# Side-chain swaps in an antibody against a DUF5615 protein

The target was a DUF5615 domain-containing protein from the PVC group: MSEIRLYVDEDASEGAVIVALRARGIDVVTTAETGHLGVADADQLAWATEQERVLYTFNVRDFARLHGEYLSKGLRHCGIVVLPDQHCSTREKIRRVARFIRSKTAEDMSGHMEYL

The starting antibody Fv, numbered sequentially along its heavy (H:) and light (L:) chains, was: VH: EVQLVESGGGLVQPGGSLRLSCAASGFTFMVNNMNWVRQAPGKGLEWVGEIKSRIYRGTTHYAESVKGRFTISRDDSKNSLYLQMNSLKTEDTAVYYCARQDERYDSRGNKLLFIDPWGQGTTVTVSS VL: DIVMTQTPLSLSVTPGQPASISCKSSQSLLSSNGNSRLNWVLQKPGQSPQRLIYEASNRASGVPDRFSGSGSGTDFTLKISRVEAEDVGVYYCMQLYSNITFGQGTKLEIK

All structures and binding effects described here were computed, and none were measured.

Step 1. H:Y105W and H:S107K were made together in CDR-H3. The tyrosine had rested against target V29, T34 and W47, with a backbone hydrogen bond to target R53, and the serine had touched target D27. Versus the starting design, the variant was predicted to bind about equally well, so the start remained the running best. Both new residues kept those contacts, although H:R104 lost its hydrogen bond to the backbone of target E50. One aromatic ring apparently could stand in for another.

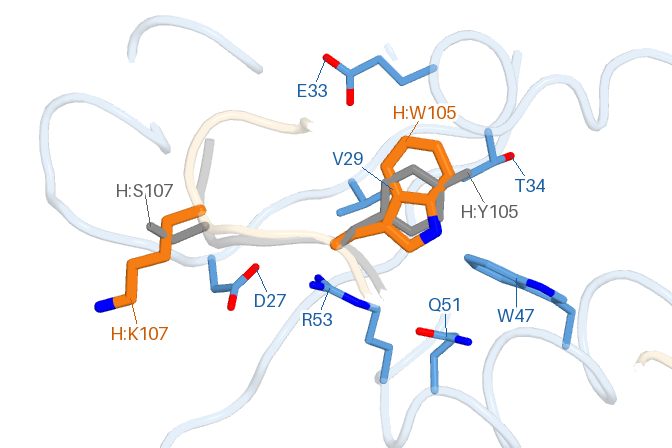
H:Y105W and H:S107K near target D27, V29, T34, W47 and R53, with old side chains gray, new ones orange and target residues blue. Each close-up shows one of several predicted models, with close polar atoms joined by dashes; some don't hold up in repeat predictions, and the text doesn't count them.

Step 2. H:R54L replaced a CDR-H2 arginine that lay against target D43 and formed a salt bridge with it. Here the swap sharply lowered predicted binding and was dropped. No reliable bound arrangement emerged. Leucine is shorter and uncharged, so losing the charge pair was the likely cause.

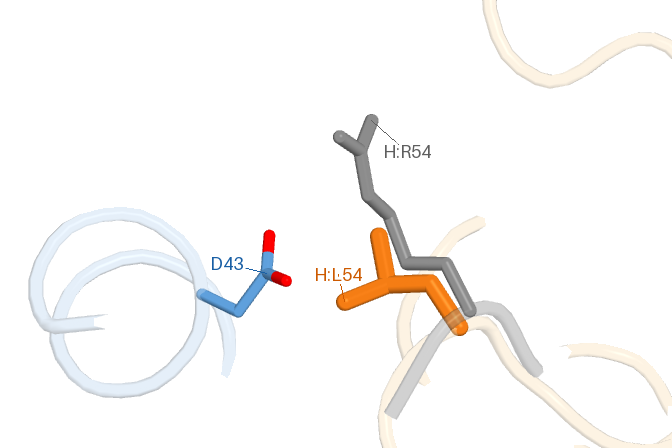
H:R54L beside target D43, overlaid on the running best's pose.

Step 3. H:V31K was paired with H:S107K. The CDR-H1 valine had nestled against target A46, W47 and E50, and the serine against target D27. The pair left the antibody a far weaker predicted binder and was discarded. The complex could not be modelled with confidence. Because H:S107K had been tolerated in step 1, suspicion fell on H:V31K, which put a long, charged side chain at a largely nonpolar spot.

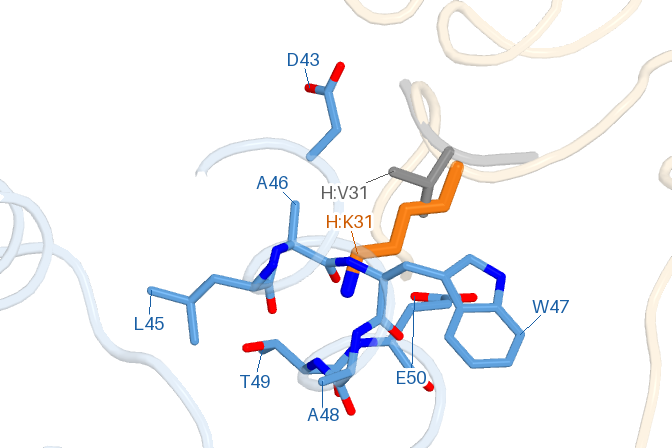
H:V31K near target A46, W47 and E50, placed on the running best's pose.

Step 4. H:V31A shortened the valine touching target A46, W47 and E50, while H:N32Q lengthened an asparagine hydrogen-bonded to that same glutamate. In this variant, the modelled interaction was weakened, and neither swap was kept. Alanine still reached target A46 and W47 but not E50. Glutamine kept the hydrogen bond and leaned on target E50, and H:M30 gained contact with target A46. A poorer fit by alanine may have outweighed these gains, though the swaps were not separated.

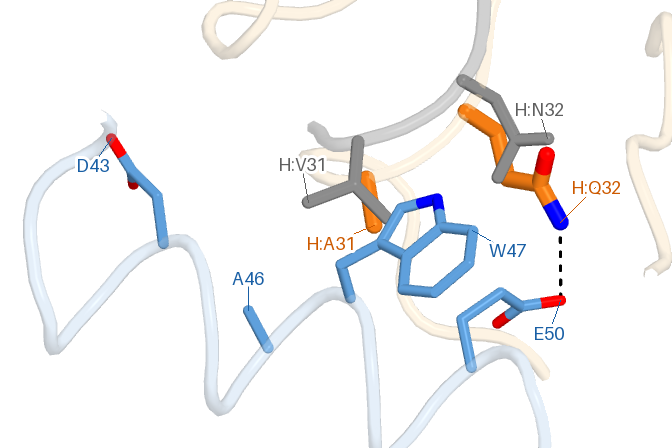
H:V31A and H:N32Q with target D43, A46, W47 and E50.

Step 5. H:F27T changed a phenylalanine that only grazed target E50, and H:R54P changed the arginine paired with target D43. Versus the running best, the variant was predicted to be much the weaker binder and was set aside. Its placement on the target was uncertain. Losing the salt bridge could have sufficed, as step 2 suggested, but either swap might also have distorted its loop.

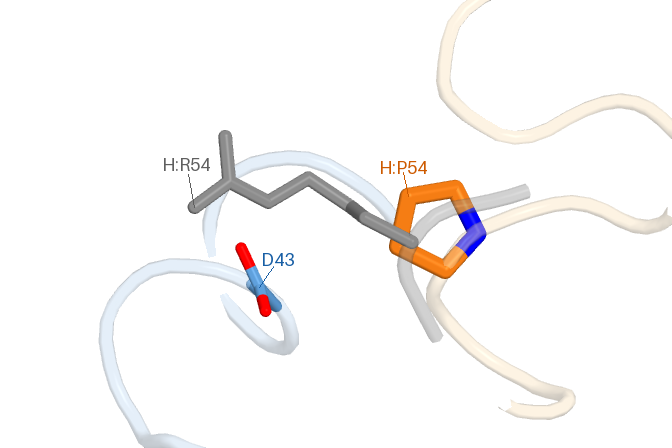
H:R54P next to target D43, superimposed on the running best's pose.

Step 6. H:V31Y came with H:R104T. The valine had sat against target A46, W47 and E50, and the arginine had hydrogen-bonded to that glutamate's backbone. Here the swaps greatly lowered computed binding and were not retained. There was no dependable structure to inspect. Tyrosine may have been too bulky for the valine's place, while threonine removed a positive charge near an acidic residue.

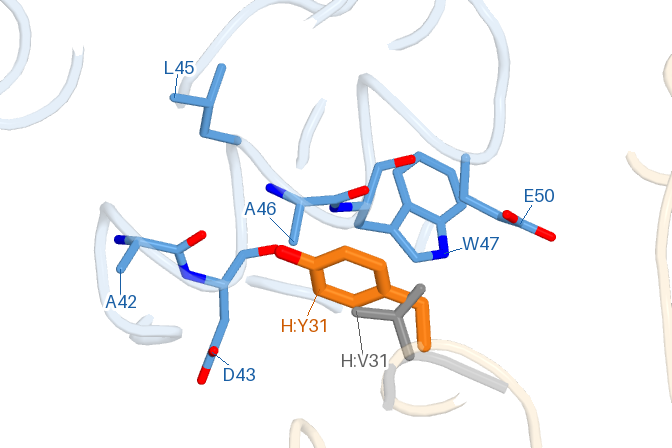
H:V31Y among target D43, A46, W47 and E50, laid over the running best's pose.

Step 7. H:R104W and H:Y105Q altered neighbours in CDR-H3. The arginine had bonded to the backbone of target E50, and the tyrosine had covered target V29, T34 and W47. The swaps left the antibody a much weaker binder in the prediction, so the running best stood. No convincing complex was obtained. Loss of the ring at H:105 or new bulk at H:104 could have been responsible.

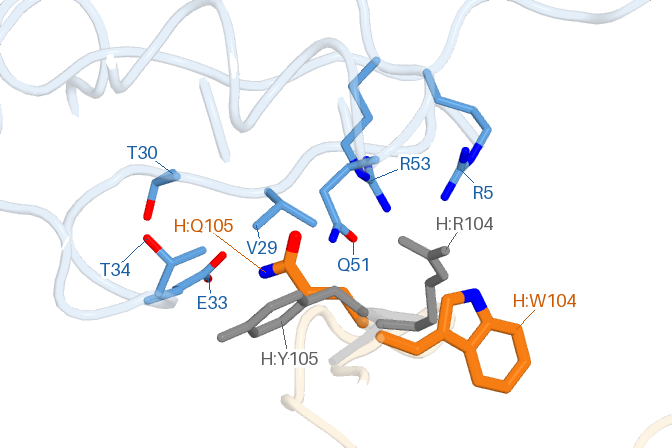
H:R104W and H:Y105Q near target V29, T34, Q51 and R53, overlaid on the running best's pose.

Step 8. H:I55L was combined with L:A60F. The CDR-H2 isoleucine had contacted target H36, V39 and W47, whereas the CDR-L2 alanine had no lasting contact. In this variant, the predicted interaction was roughly preserved, and the running best stayed unchanged. Leucine met the same target residues, and phenylalanine did not engage the target. A similar nonpolar side chain seemed sufficient at H:55.

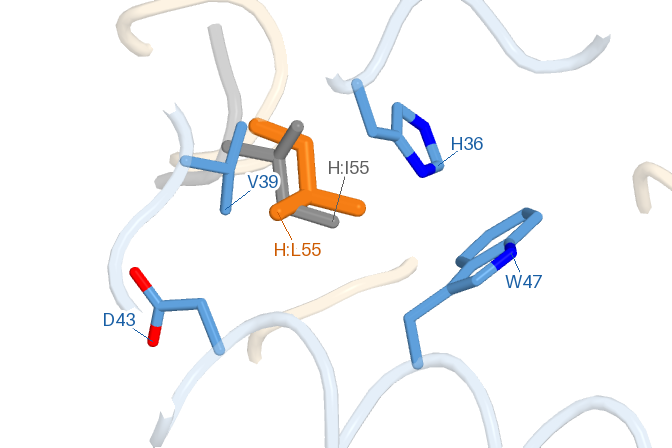
H:I55L with target H36, V39, D43 and W47.

Step 9. H:T28I replaced a CDR-H1 threonine that touched target E50 and hydrogen-bonded to it through both side chain and backbone. Versus the running best, the variant was predicted to be the stronger binder, and it became the new running best. Isoleucine kept the backbone bond and spread across target A46, T49 and E50. Broader packing along this helix probably more than repaid the lost hydroxyl bond.

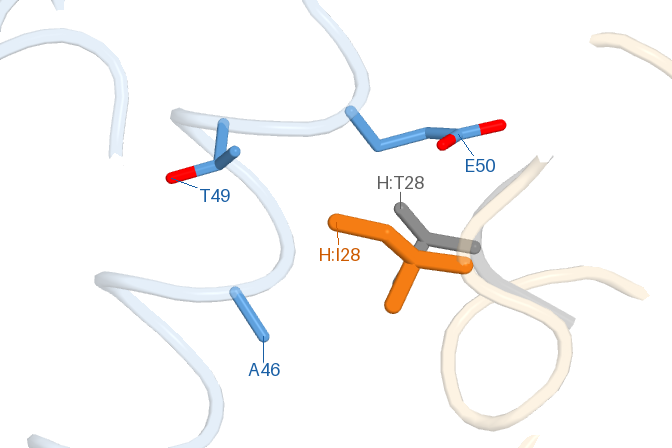
H:T28I beside target A46, T49 and E50.

Step 10. H:G109D added a side chain to a CDR-H3 glycine that only brushed target R22, V29 and E33. Here the swap lowered predicted binding and was dropped. The aspartate pressed against target E33, bringing two negative charges together. Their repulsion was the likely cost.

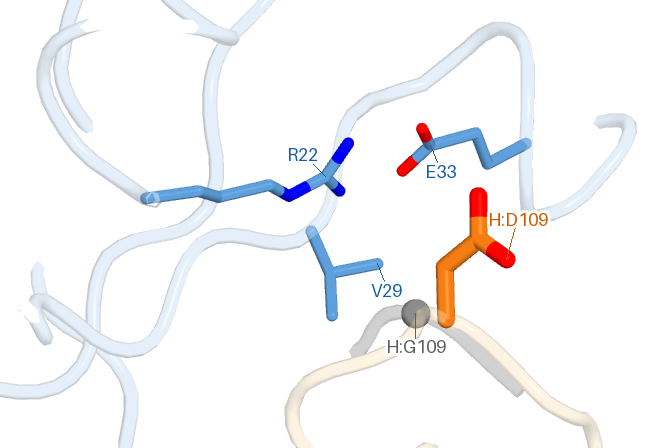
H:G109D with target R22, V29 and E33.

Step 11. H:V31F changed the valine facing target A46, W47 and E50, and H:R100N changed a CDR-H3 arginine salt-bridged to target E50. Together they left the antibody a far weaker modelled binder, and both were discarded. The binding geometry was unresolved. Crowding at H:31 would have fitted steps 3 and 6, but the missing salt bridge was also a plausible cause.

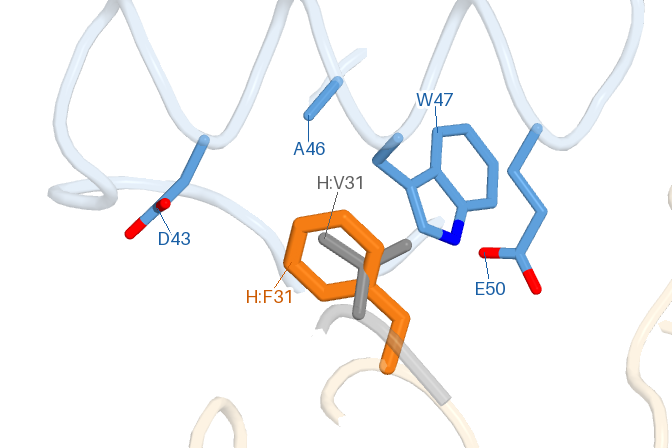
H:V31F near target D43, A46, W47 and E50.

Step 12. H:M30S was made with H:E103I. The methionine had skimmed target D43 and A46, and the glutamate's backbone had hydrogen-bonded to target Q51. In this variant, the computed interaction was about the same, and neither swap was carried forward. Serine made no persistent contact, while isoleucine kept the bond. A backbone bond needs no particular side chain, which probably explained the tolerance at H:103.

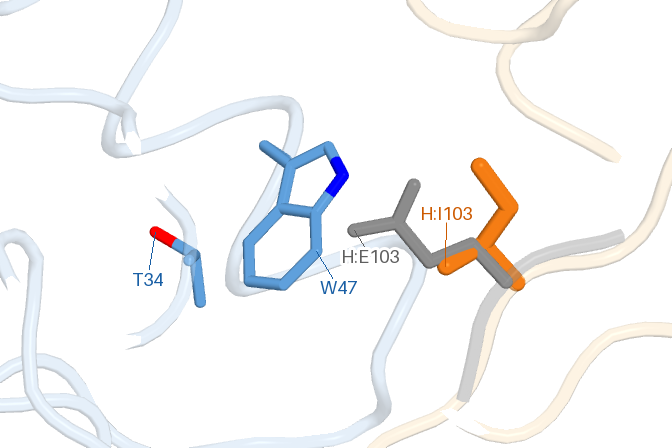
H:E103I alongside target T34 and W47.

Step 13. H:I55N and H:G109W replaced the isoleucine lying on target H36, V39 and W47 and the glycine close to target R22, V29 and E33. Versus the running best, the variant was expected to bind far more weakly and was rejected. It had no trustworthy position on the target. Polar asparagine may have suited the nonpolar patch poorly, or tryptophan may have been too large for its site.

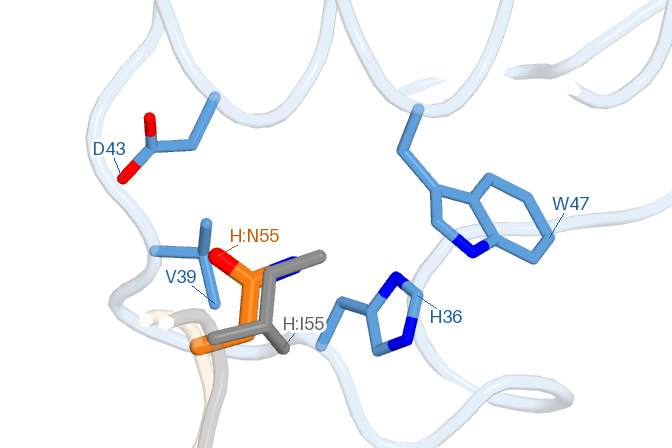
H:I55N among target H36, V39, D43 and W47, placed on the running best's pose.

Step 14. H:I55L was joined by H:Y105Q. Both old residues had touched target W47, the isoleucine also meeting target H36 and V39, and the tyrosine target V29 and T34. Here the pair lowered modelled binding and was not kept. Leucine preserved its contacts. Glutamine retained target V29, T34 and the backbone bond to target R53, but no longer reached W47. Since H:I55L had been tolerated in step 8, the missing ring was the likelier cause.

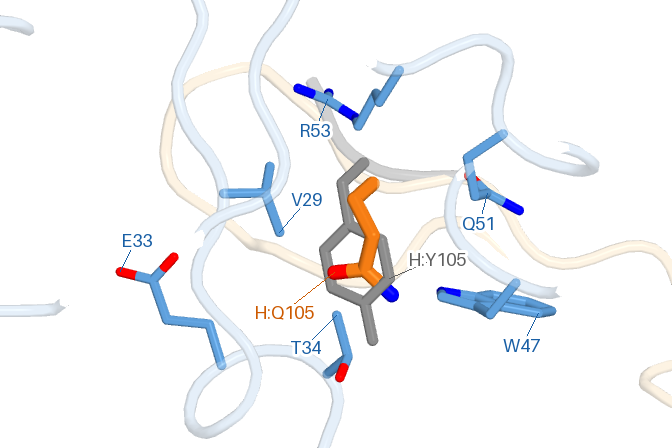
H:Y105Q with target V29, T34, W47 and R53.

Step 15. H:I55M and H:E103Q changed the isoleucine against target H36, V39 and W47 and the glutamate whose backbone bonded to target Q51. The swaps left the antibody about as good a predicted binder, so the running best held. Those contacts survived, and methionine also reached target D43, with no evident benefit. Nonpolar character again seemed to matter more than exact shape at H:55.

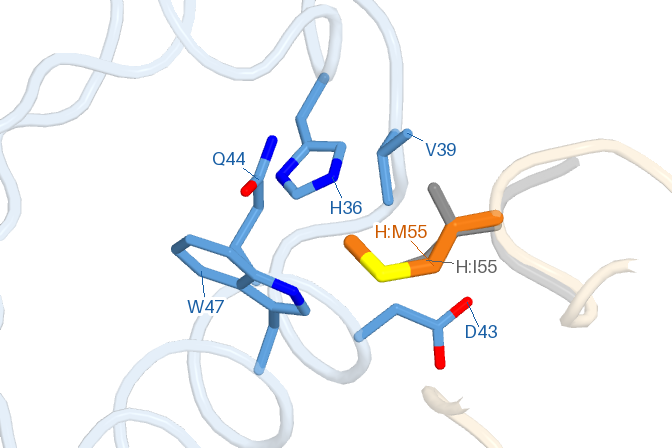
H:I55M beside target H36, V39, D43 and W47.

Step 16. H:N32K was paired with H:G109H. The asparagine had hydrogen-bonded to target E50, and the glycine had lightly touched target R22, V29 and E33. In this variant, the predicted interaction was strengthened, and both swaps entered the running best. Lysine lay against target E50, while histidine rested on target R22 and hydrogen-bonded to it and to the backbone of target V28. Meanwhile H:R104 and H:Y105 lost their bonds to target E50 and R53, respectively, and H:S107 left target D27. Either the positive charge near target E50 or the histidine's bonds could have supplied the gain.

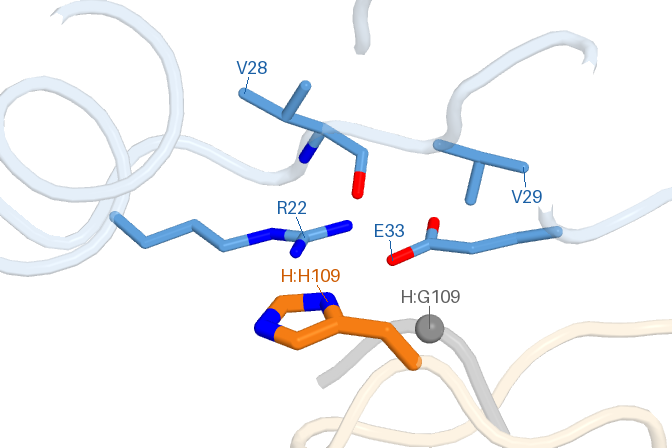
H:G109H with target R22, V28, V29 and E33.

Step 17. H:S107G replaced a serine now lacking stable contact, and H:H109G restored glycine in place of the histidine bonded to target R22 and V28. Versus the running best, the variant was predicted to be the stronger binder, and both swaps were kept. The histidine's bonds disappeared, but the backbone of H:G107 now hydrogen-bonded to target R22. Glycine's flexibility may have let the loop settle more comfortably, though neither swap was tested alone.

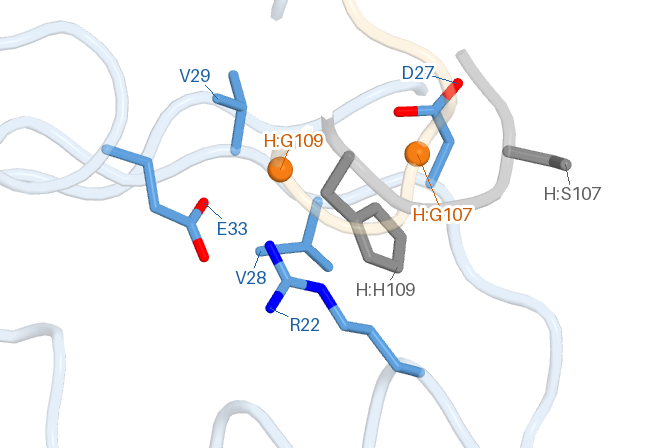
H:S107G and H:H109G near target R22, D27, V28, V29 and E33.

The best design overall carried H:T28I, H:N32K and H:S107G. Its interface was modelled with confidence, and it was predicted to bind far better than the start.

Its sequence was: VH: EVQLVESGGGLVQPGGSLRLSCAASGFIFMVKNMNWVRQAPGKGLEWVGEIKSRIYRGTTHYAESVKGRFTISRDDSKNSLYLQMNSLKTEDTAVYYCARQDERYDGRGNKLLFIDPWGQGTTVTVSS VL: DIVMTQTPLSLSVTPGQPASISCKSSQSLLSSNGNSRLNWVLQKPGQSPQRLIYEASNRASGVPDRFSGSGSGTDFTLKISRVEAEDVGVYYCMQLYSNITFGQGTKLEIK

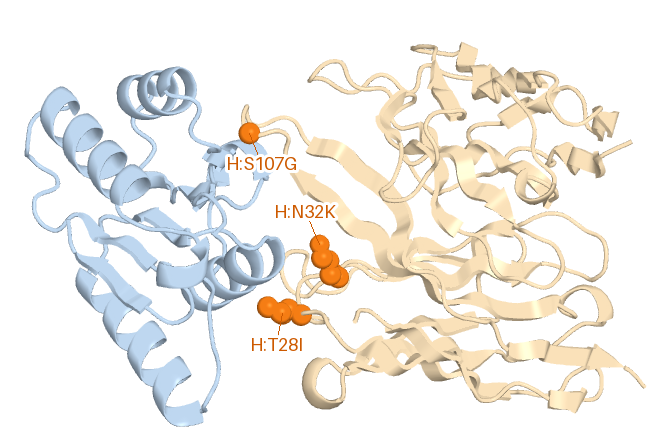
The whole final complex, with the target pale blue, the antibody pale orange and side chains that differ from the start as orange spheres.

Taken together, the predictions favored heavy-chain loops that met the target's acidic residues with positive charge. H:R54 against target D43 had the clearest support, since both variants lacking it fared far worse. Target E50 formed salt bridges with H:K32, H:R100 and H:R104 in the final model, although their separate contributions were not isolated.

Around target W47, the predictions favored fitted nonpolar side chains: compact valine at H:31, isoleucine, leucine or methionine at H:55, and an aromatic ring at H:105. They also preferred isoleucine to threonine at H:28, against target T49 and E50, and glycines at H:107 and H:109, with the loop backbone reaching target R22.

They argued against removing H:R54 or placing an acid at H:109 beside target E33. On the less direct evidence of paired swaps, they also disfavored enlarging or shrinking H:V31, giving up H:R100 or H:R104, and putting polar amides at H:55 or H:105.